Scientist: On this face of ComFB, a competence protein from Spongiibacter, greasy leucine and methionine side chains lie among charges of both signs. How does an 86-residue minibinder cover the one kind while accommodating the other?

The target sequence: MFLSEDVHNFMEALVEEEFSRRNLPSQYERSYLEDLFCLSLNALPAKYVRHALDMRMYMSPEERGELELQVRKAVENASEILRRDRRSENRDD

The starting binder: SPFAGMTPAQKEAEKAILLKLYPKYLESLRRDAKRDLKREIERKKAKGKKVDEEEALKKVDELFEKNRKKQIEGFERYLIKILGIN

This is the structural model for those sequences.
């Protein structure tokens, strides 16, 4: 039984949308984006759903705004963590 | 409306996302239909009835494939209506 085919963490979609809003895919390598994605998701409460379509079609604008704010803050914090790490690596010269 | 307050550009982006999700949703419905059919077949077998499970499941797949294009096109027309875009 492959439950992962029918169950999704809706917050993944919101994090990807935040990455797009920030135009991050044009600025960073895939490996950096994957690290940022994991750090961001690990800082967010999961929202498991069977159908992301249903969430988007029926979620109130208020609830969506609240989730998007949480995502924005998580991505900002994760970016700061990775910026510090990148700055430290560069200083090893 | 869940789309209240969106700009026209945001509505177009949301439409694109929803259209990308709809085929996945249809596949989830197909899987649900097959699971329900399997349960019904098990109930019939428990009553001593003979059922060709493989043929029954194949018919579900054929129905979903037959209607897939029309359902996707219909959903797009519905989205245009409820998002209020043209």
């Amino acid at each position: 039984m492959f439950l992962s085919e029918d169950v999704h963490n809706f917050m993944e979609a919101l994090v990807e949308e935040e990455f797009s809003r920030r135009n991050l895919p044009s600025q960073y390598e895939r490996s950096y984006l994957e690290d940022l994605f994991c750090l961001s998701l690990n800082a967010l409460p999961a929202k498991y759903v069977r159908h992301a379509l249903d969430m988007r079609m029926y979620m109130s604008p208020e609830e969506r705004g609240e989730l998007e704010l949480q995502v924005r803050k998580a991505v900002e914090n994760a970016s700061e963590i990775l910026r510090r790490d990148r700055r430290s690596e560069n200083r090893d010269d | 409306s869940p789309f209240a307050g969106m700009t026209p550009a945001q509505k177009e982006a949301e439409k694109a996302i929803l259209l990308k999700l709809y085929p996945k949703y249809l596949e989830s419905l197909r899987r649900d239909a097959k699971r329900d059919l399997k349960r019904e077949i098990e109930r019939k077998k428990a009553k001593g009835k003979k059922v060709d499970e493989e043929e029954a499941l194949k018919k579900v797949d054929e129905l979903f494939e037959k209607n897939r294009k029309k359902q996707i096109e219909g959903f797009e027309r519905y989205l245009i209506k409820i998002l209020g875009i043209n």

Colleague: The structures and outcomes here all come from prediction, with no binding measured. At the start, the binder's first helix lays Leu18, Leu21, Tyr22 and Tyr25 around the target's Leu53, and its second helix adds Phe75. The binder's Pro2, Phe3, Leu18 and Leu79 meet the target's Met57. Further out, its Glu14 forms salt bridges with the target's Arg56 and Arg64.

Scientist: What happens to binding if we go with Q10K and Y22L?

Colleague: It is predicted to improve, so this variant becomes the baseline. In the first helix, Gln10 has no lasting partner, whereas Lys10 pairs with the target's Glu68, despite lying near its Arg64. Leu22 keeps the contact Tyr22 had with the target's Leu53. The binder's Phe75 also gains Met57, while its Arg35 loses a salt bridge to Asp6. Either the new charge pair or altered packing could be responsible.

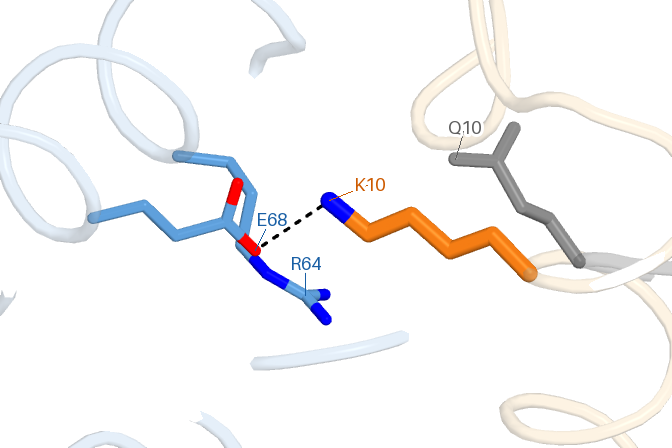
Q10K beside the target's Arg64 and Glu68, with the old side chain gray, the new one orange and target residues blue. Throughout, dashed lines are the polar contacts of just the one model drawn; only those that persist from model to model count as bonds in the text.

Scientist: Up, down or flat: how does Y25F affect binding?

Colleague: Far down, with no reliable complex predicted. In the baseline, Tyr25 rests against the target's His51, Leu53 and Asp54, and hydrogen-bonds to Asp54. Phenylalanine keeps the ring but lacks the hydroxyl, which suggests that a polar group matters beside that carboxylate.

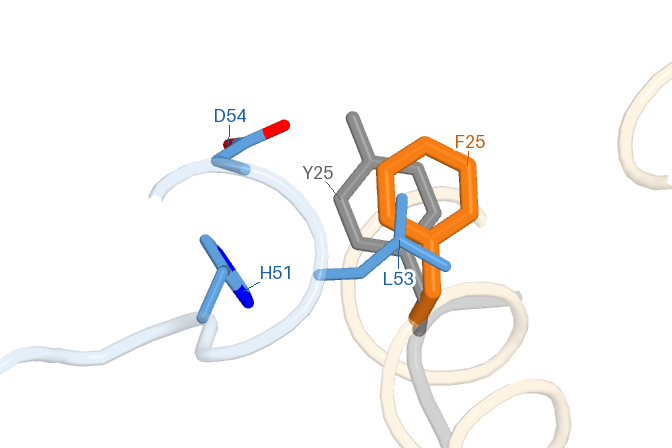
Y25F laid onto the baseline pose, with the target's His51, Leu53 and Asp54.

Scientist: Does a variant with L22S, Y25F and Y78F hold onto the target as well as the baseline?

Colleague: No, its predicted hold is far poorer, without a dependable placement. Serine offers little of Leu22's nonpolar surface for the target's Leu53, and Tyr78, in the second helix, only grazes Met57. But Y25F has this effect alone, so we learn little about the other swaps.

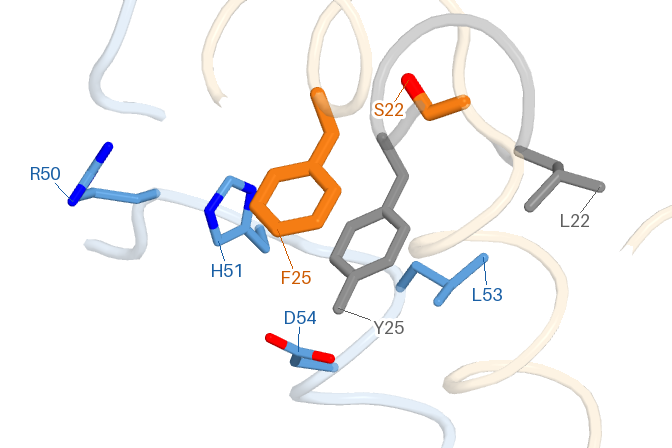
Y25F and L22S laid onto the baseline pose, with the target's Arg50, His51, Leu53 and Asp54.

Scientist: After D32S and R35I, does binding go down?

Colleague: Yes, sharply in the prediction, and the binder's position becomes uncertain. Both sites are in the first helix, near the target's Arg50. Serine gives up Asp32's salt bridge to it, while isoleucine removes Arg35's like charge. Losing the attraction may outweigh relieving the repulsion, though the swaps cannot be separated.

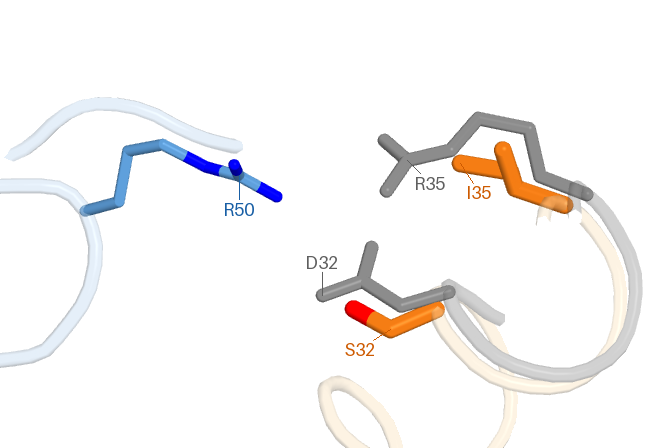
D32S and R35I laid onto the baseline pose, near the target's Arg50.

Scientist: Is the variant with P2L, E14D and Y25G a weaker or stronger partner?

Colleague: Much weaker, it appears, as no convincing arrangement is predicted. Pro2, in the opening loop, normally touches the target's Met57. Aspartate keeps Glu14's charge but has less reach toward Arg56 and Arg64. Glycine removes the whole Tyr25 side chain and tends to destabilize helices. Any of these could contribute.

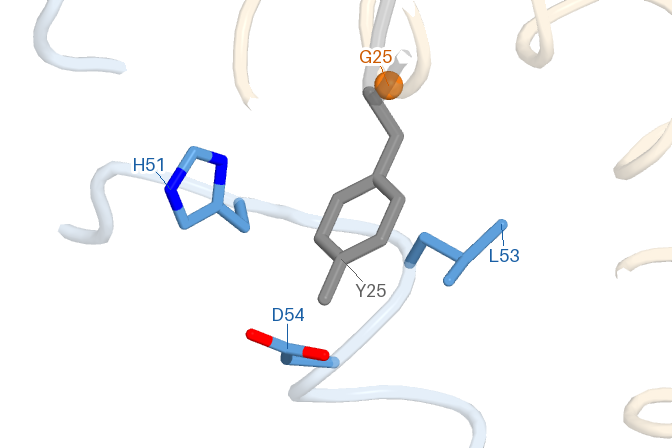
Y25G laid onto the baseline pose, with the target's His51, Leu53 and Asp54.

Scientist: What is the forecast for complex formation with S1M and P2Y?

Colleague: It is predicted to be strongly disfavored. Ser1 brushes the target's Pro61, but Met1 finds no regular partner. Tyr2 lies against Pro61, giving up Pro2's contact with Met57. The binder shifts, losing its Phe75 contact with Met57 and its Ser28 hydrogen bond to His51. Perhaps the bulkier loop cannot fit the original arrangement.

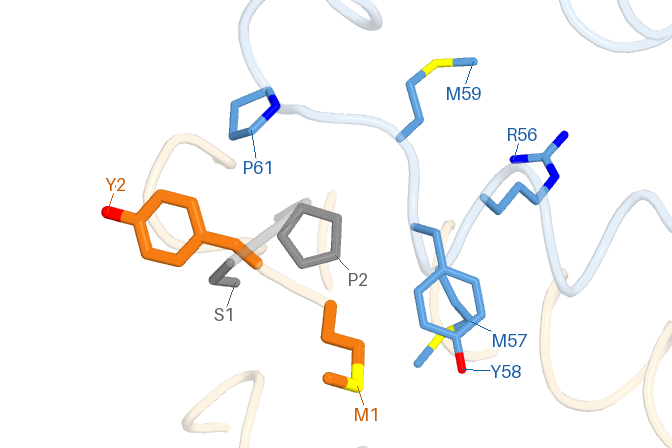
P2Y and S1M, with the target's Arg56, Met57, Tyr58, Met59 and Pro61.

Scientist: What happens if we go with L18V, L22H and R31H?

Colleague: Predicted binding gets far weaker, and no trustworthy docking emerges. Leu18 spans the target's Leu53, Arg56 and Met57, a space that the smaller valine may underfill. His22 brings polarity to the site facing Leu53. His31, shorter and mostly neutral, is a poor substitute in Arg31's salt bridge with the target's Asp6. The blame cannot be assigned to one swap.

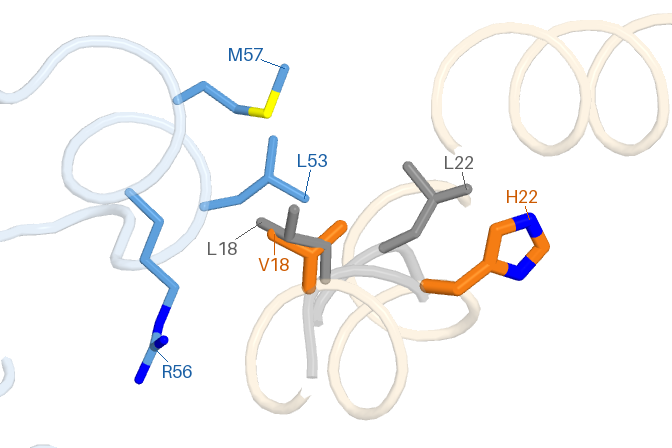
L18V and L22H laid onto the baseline pose, with the target's Leu53, Arg56 and Met57.

Scientist: Up, down or flat for L22F, D32E and F75T?

Colleague: Well down, by a large predicted margin. Glu32 preserves the salt bridge with the target's Arg50, and the binder's Arg35 regains Asp6. However, Phe22 only skims Leu53, and Thr75 loses the contacts Phe75 made with Leu53 and Met57. The binder's Ser28 also lets go of His51. The likeliest reading is that those charge pairs cannot make up for thinner nonpolar packing.

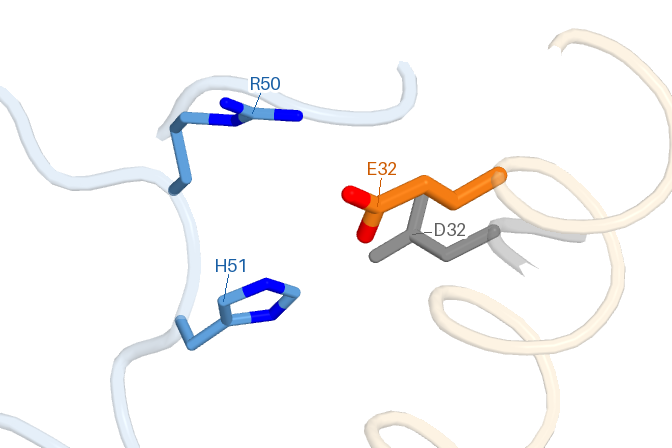
D32E, with the target's Arg50 and His51.

Scientist: Does the L79R variant hold on as well as before?

Colleague: No, it is expected to hold far less well, and the prediction cannot place it with confidence. Leu79, in the second helix, sits against the target's Met57. Arginine probably forces a charge into that greasy contact, where shedding its water is costly.

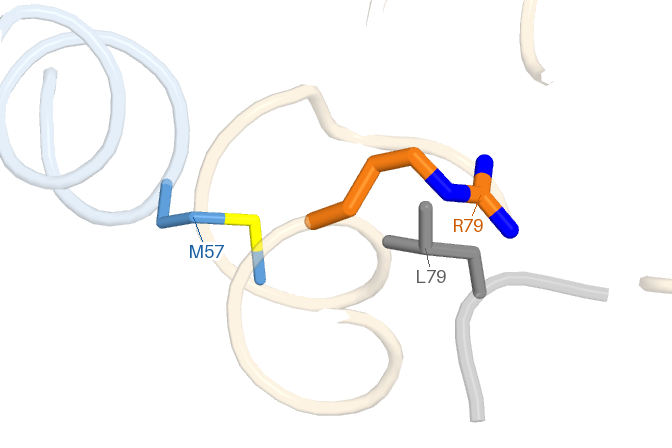
L79R laid onto the baseline pose, beside the target's Met57.

Scientist: With F3H, F75M and I82T, does binding go down?

Colleague: Yes, it is predicted to fall, and the binder docks differently. His3 loses the contact Phe3 had with the target's Met57. Met75 leaves Leu53 and Met57 for Ser60 and Pro61, while position 82 goes from grazing Met57 to grazing Glu62. The two phenylalanines may help hold the original orientation, though neither is changed alone.

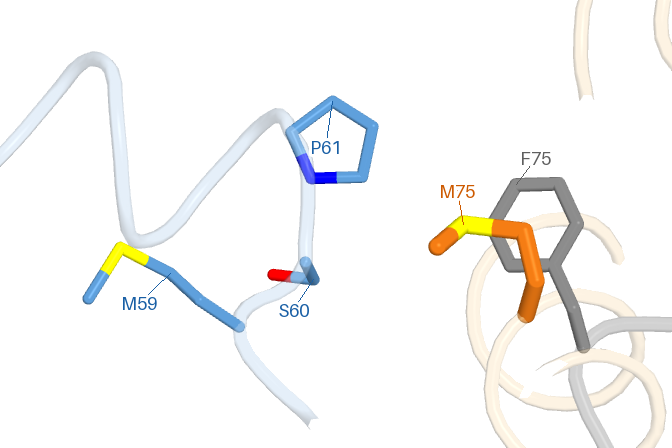
F75M with the old binder laid onto the new pose, near the target's Met59, Ser60 and Pro61.

Scientist: Do L18A, Y25H and D32Q make a weaker or stronger partner?

Colleague: A far weaker one in the prediction, with no settled binding position. Alanine strips most of Leu18's bulk from the target's Leu53, Arg56 and Met57. Histidine may be too short to reach Asp54 as Tyr25 does, and glutamine lacks Asp32's charge for Arg50. Each is a plausible cause.

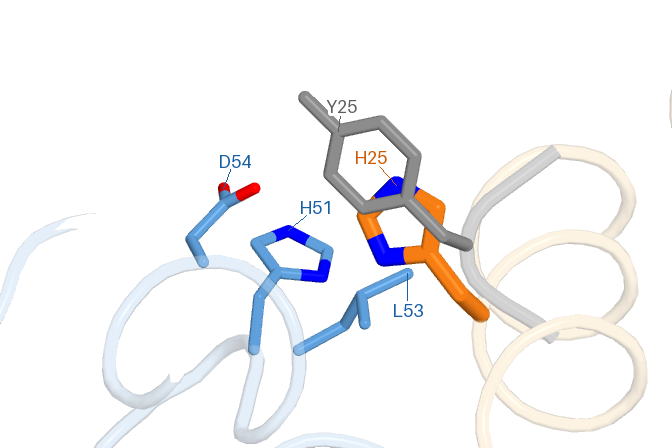
Y25H, with the target's His51, Leu53 and Asp54.

Scientist: How should K10E, S28E and K38I affect complex formation?

Colleague: It is predicted to be disfavored. Reversing the charge at position 10 removes the salt bridge to the target's Glu68. Glu28 pairs with Arg64, where Ser28 had hydrogen-bonded to His51, and position 38 has no stable target contact either way. The binder shifts and its Phe3 leaves Met57, so the new salt bridge seems not to repay what is lost.

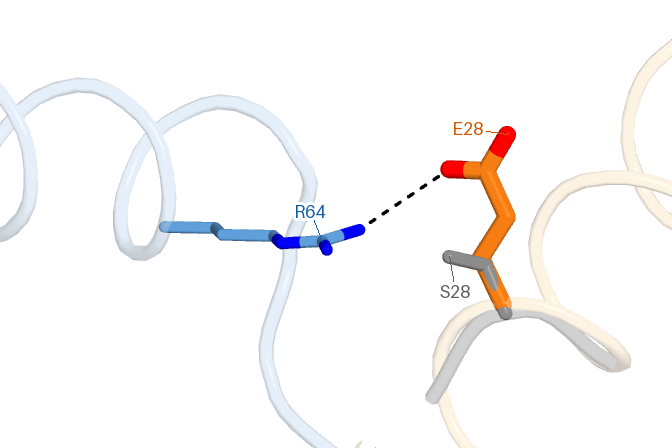
S28E with the old binder laid onto the new pose, beside the target's Arg64.

Scientist: What happens to binding with L18I, R35Y and E54A?

Colleague: The prediction improves, and all three swaps enter the baseline. Ile18 keeps leucine's size and its contacts with the target's Leu53, Arg56 and Met57. Tyr35 makes no persistent contact, but removes a positive charge near the target's Arg50, which may help. The binder's position 54, in the second helix, has no steady partner before or after. Its Ser28 hydrogen bond to His51 disappears, so that bond seems dispensable. No single swap can take the credit.

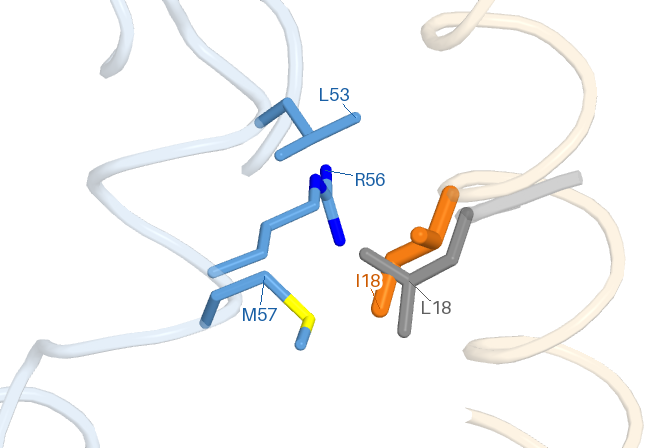
L18I, with the target's Leu53, Arg56 and Met57.

Scientist: Up, down or flat for L63N?

Colleague: About flat, as modelled, so the baseline keeps Leu63. Neither side chain at this second-helix position engages the target, which probably explains the indifference.

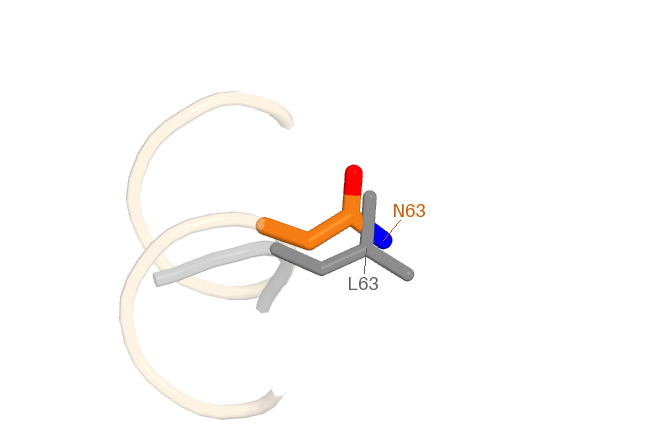
L63N, with no target residue close enough to be drawn.

Scientist: Does the Y25R variant hold on as well as before?

Colleague: Yes, and it is predicted to hold even better, making it the new baseline. In the preceding baseline, Tyr25 lies against the target's His51 and Leu53. Arg25 gives up Leu53 but keeps His51 and forms a salt bridge with Asp54. The binder's Tyr78 also settles against Met57. Together with Y25F, this suggests that a polar partner for Asp54 matters more here than an aromatic ring.

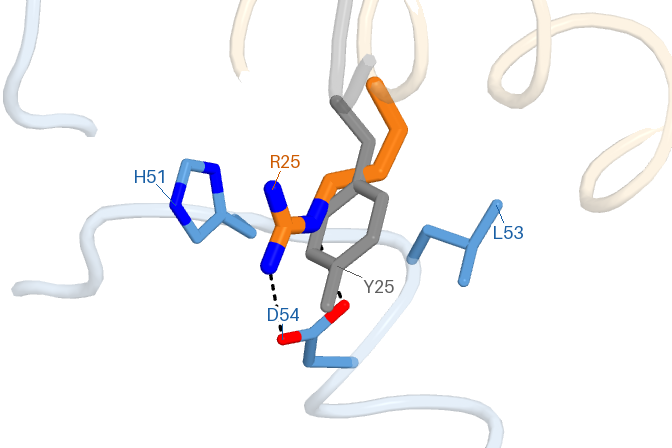
Y25R, with the target's His51, Leu53 and Asp54.

Scientist: After M6F and R25K, does binding go down?

Colleague: No, predicted binding stays roughly level, and the baseline stands. Lys25 retains both the contact with the target's His51 and the salt bridge to Asp54, so either long cation seems to serve. In the binder's opening loop, Phe6 merely brushes the target's Arg64, as Met6 does.

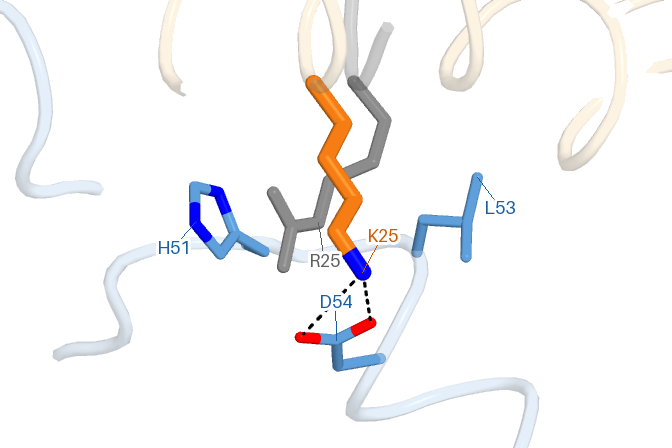
R25K, with the target's His51, Leu53 and Asp54.

Scientist: Which design comes out best overall?

Colleague: The one carrying Q10K, L18I, Y22L, Y25R, R35Y and E54A. It is predicted to bind far better than the start, with a confidently modelled interface.

Its sequence: SPFAGMTPAKKEAEKAIILKLLPKRLESLRRDAKYDLKREIERKKAKGKKVDEAEALKKVDELFEKNRKKQIEGFERYLIKILGIN

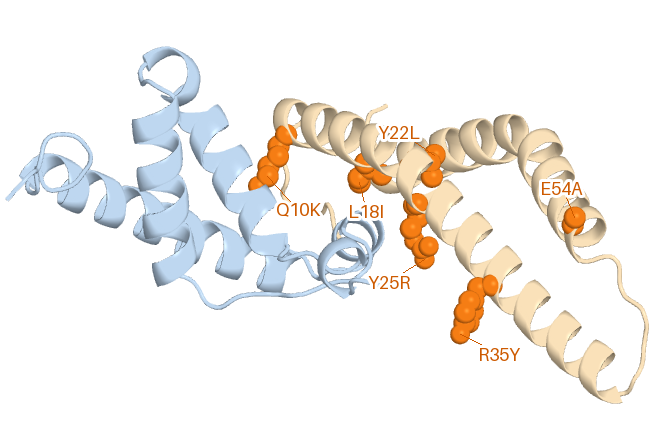
The final complex, with the target pale blue, the binder pale orange and side chains that differ from the start as orange spheres.

Scientist: So what does this target want from a binder?

Colleague: The predictions favor a nonpolar cover over the target's Leu53 and Met57. The binder's Ile18 and Phe75 touch both, Leu21 and Leu22 attend to Leu53, and Pro2, Phe3, Tyr78 and Leu79 surround Met57.

Around that core, they favor long, complementary charges. The binder's Arg25, or a lysine there, meets the target's Asp54, its Lys10 meets Glu68, its Glu14 meets Arg56 and Arg64, and its Arg31 meets Asp6. The binder's Asp32 remains, but its bridge to Arg50 is absent from the final interface, so its importance is uncertain.

The clearest things to avoid are arginine at binder position 79 and a purely nonpolar ring at 25. With less certainty, since those swaps come in groups, the predictions also argue against small or polar side chains in the core and extra bulk at the start of the opening loop.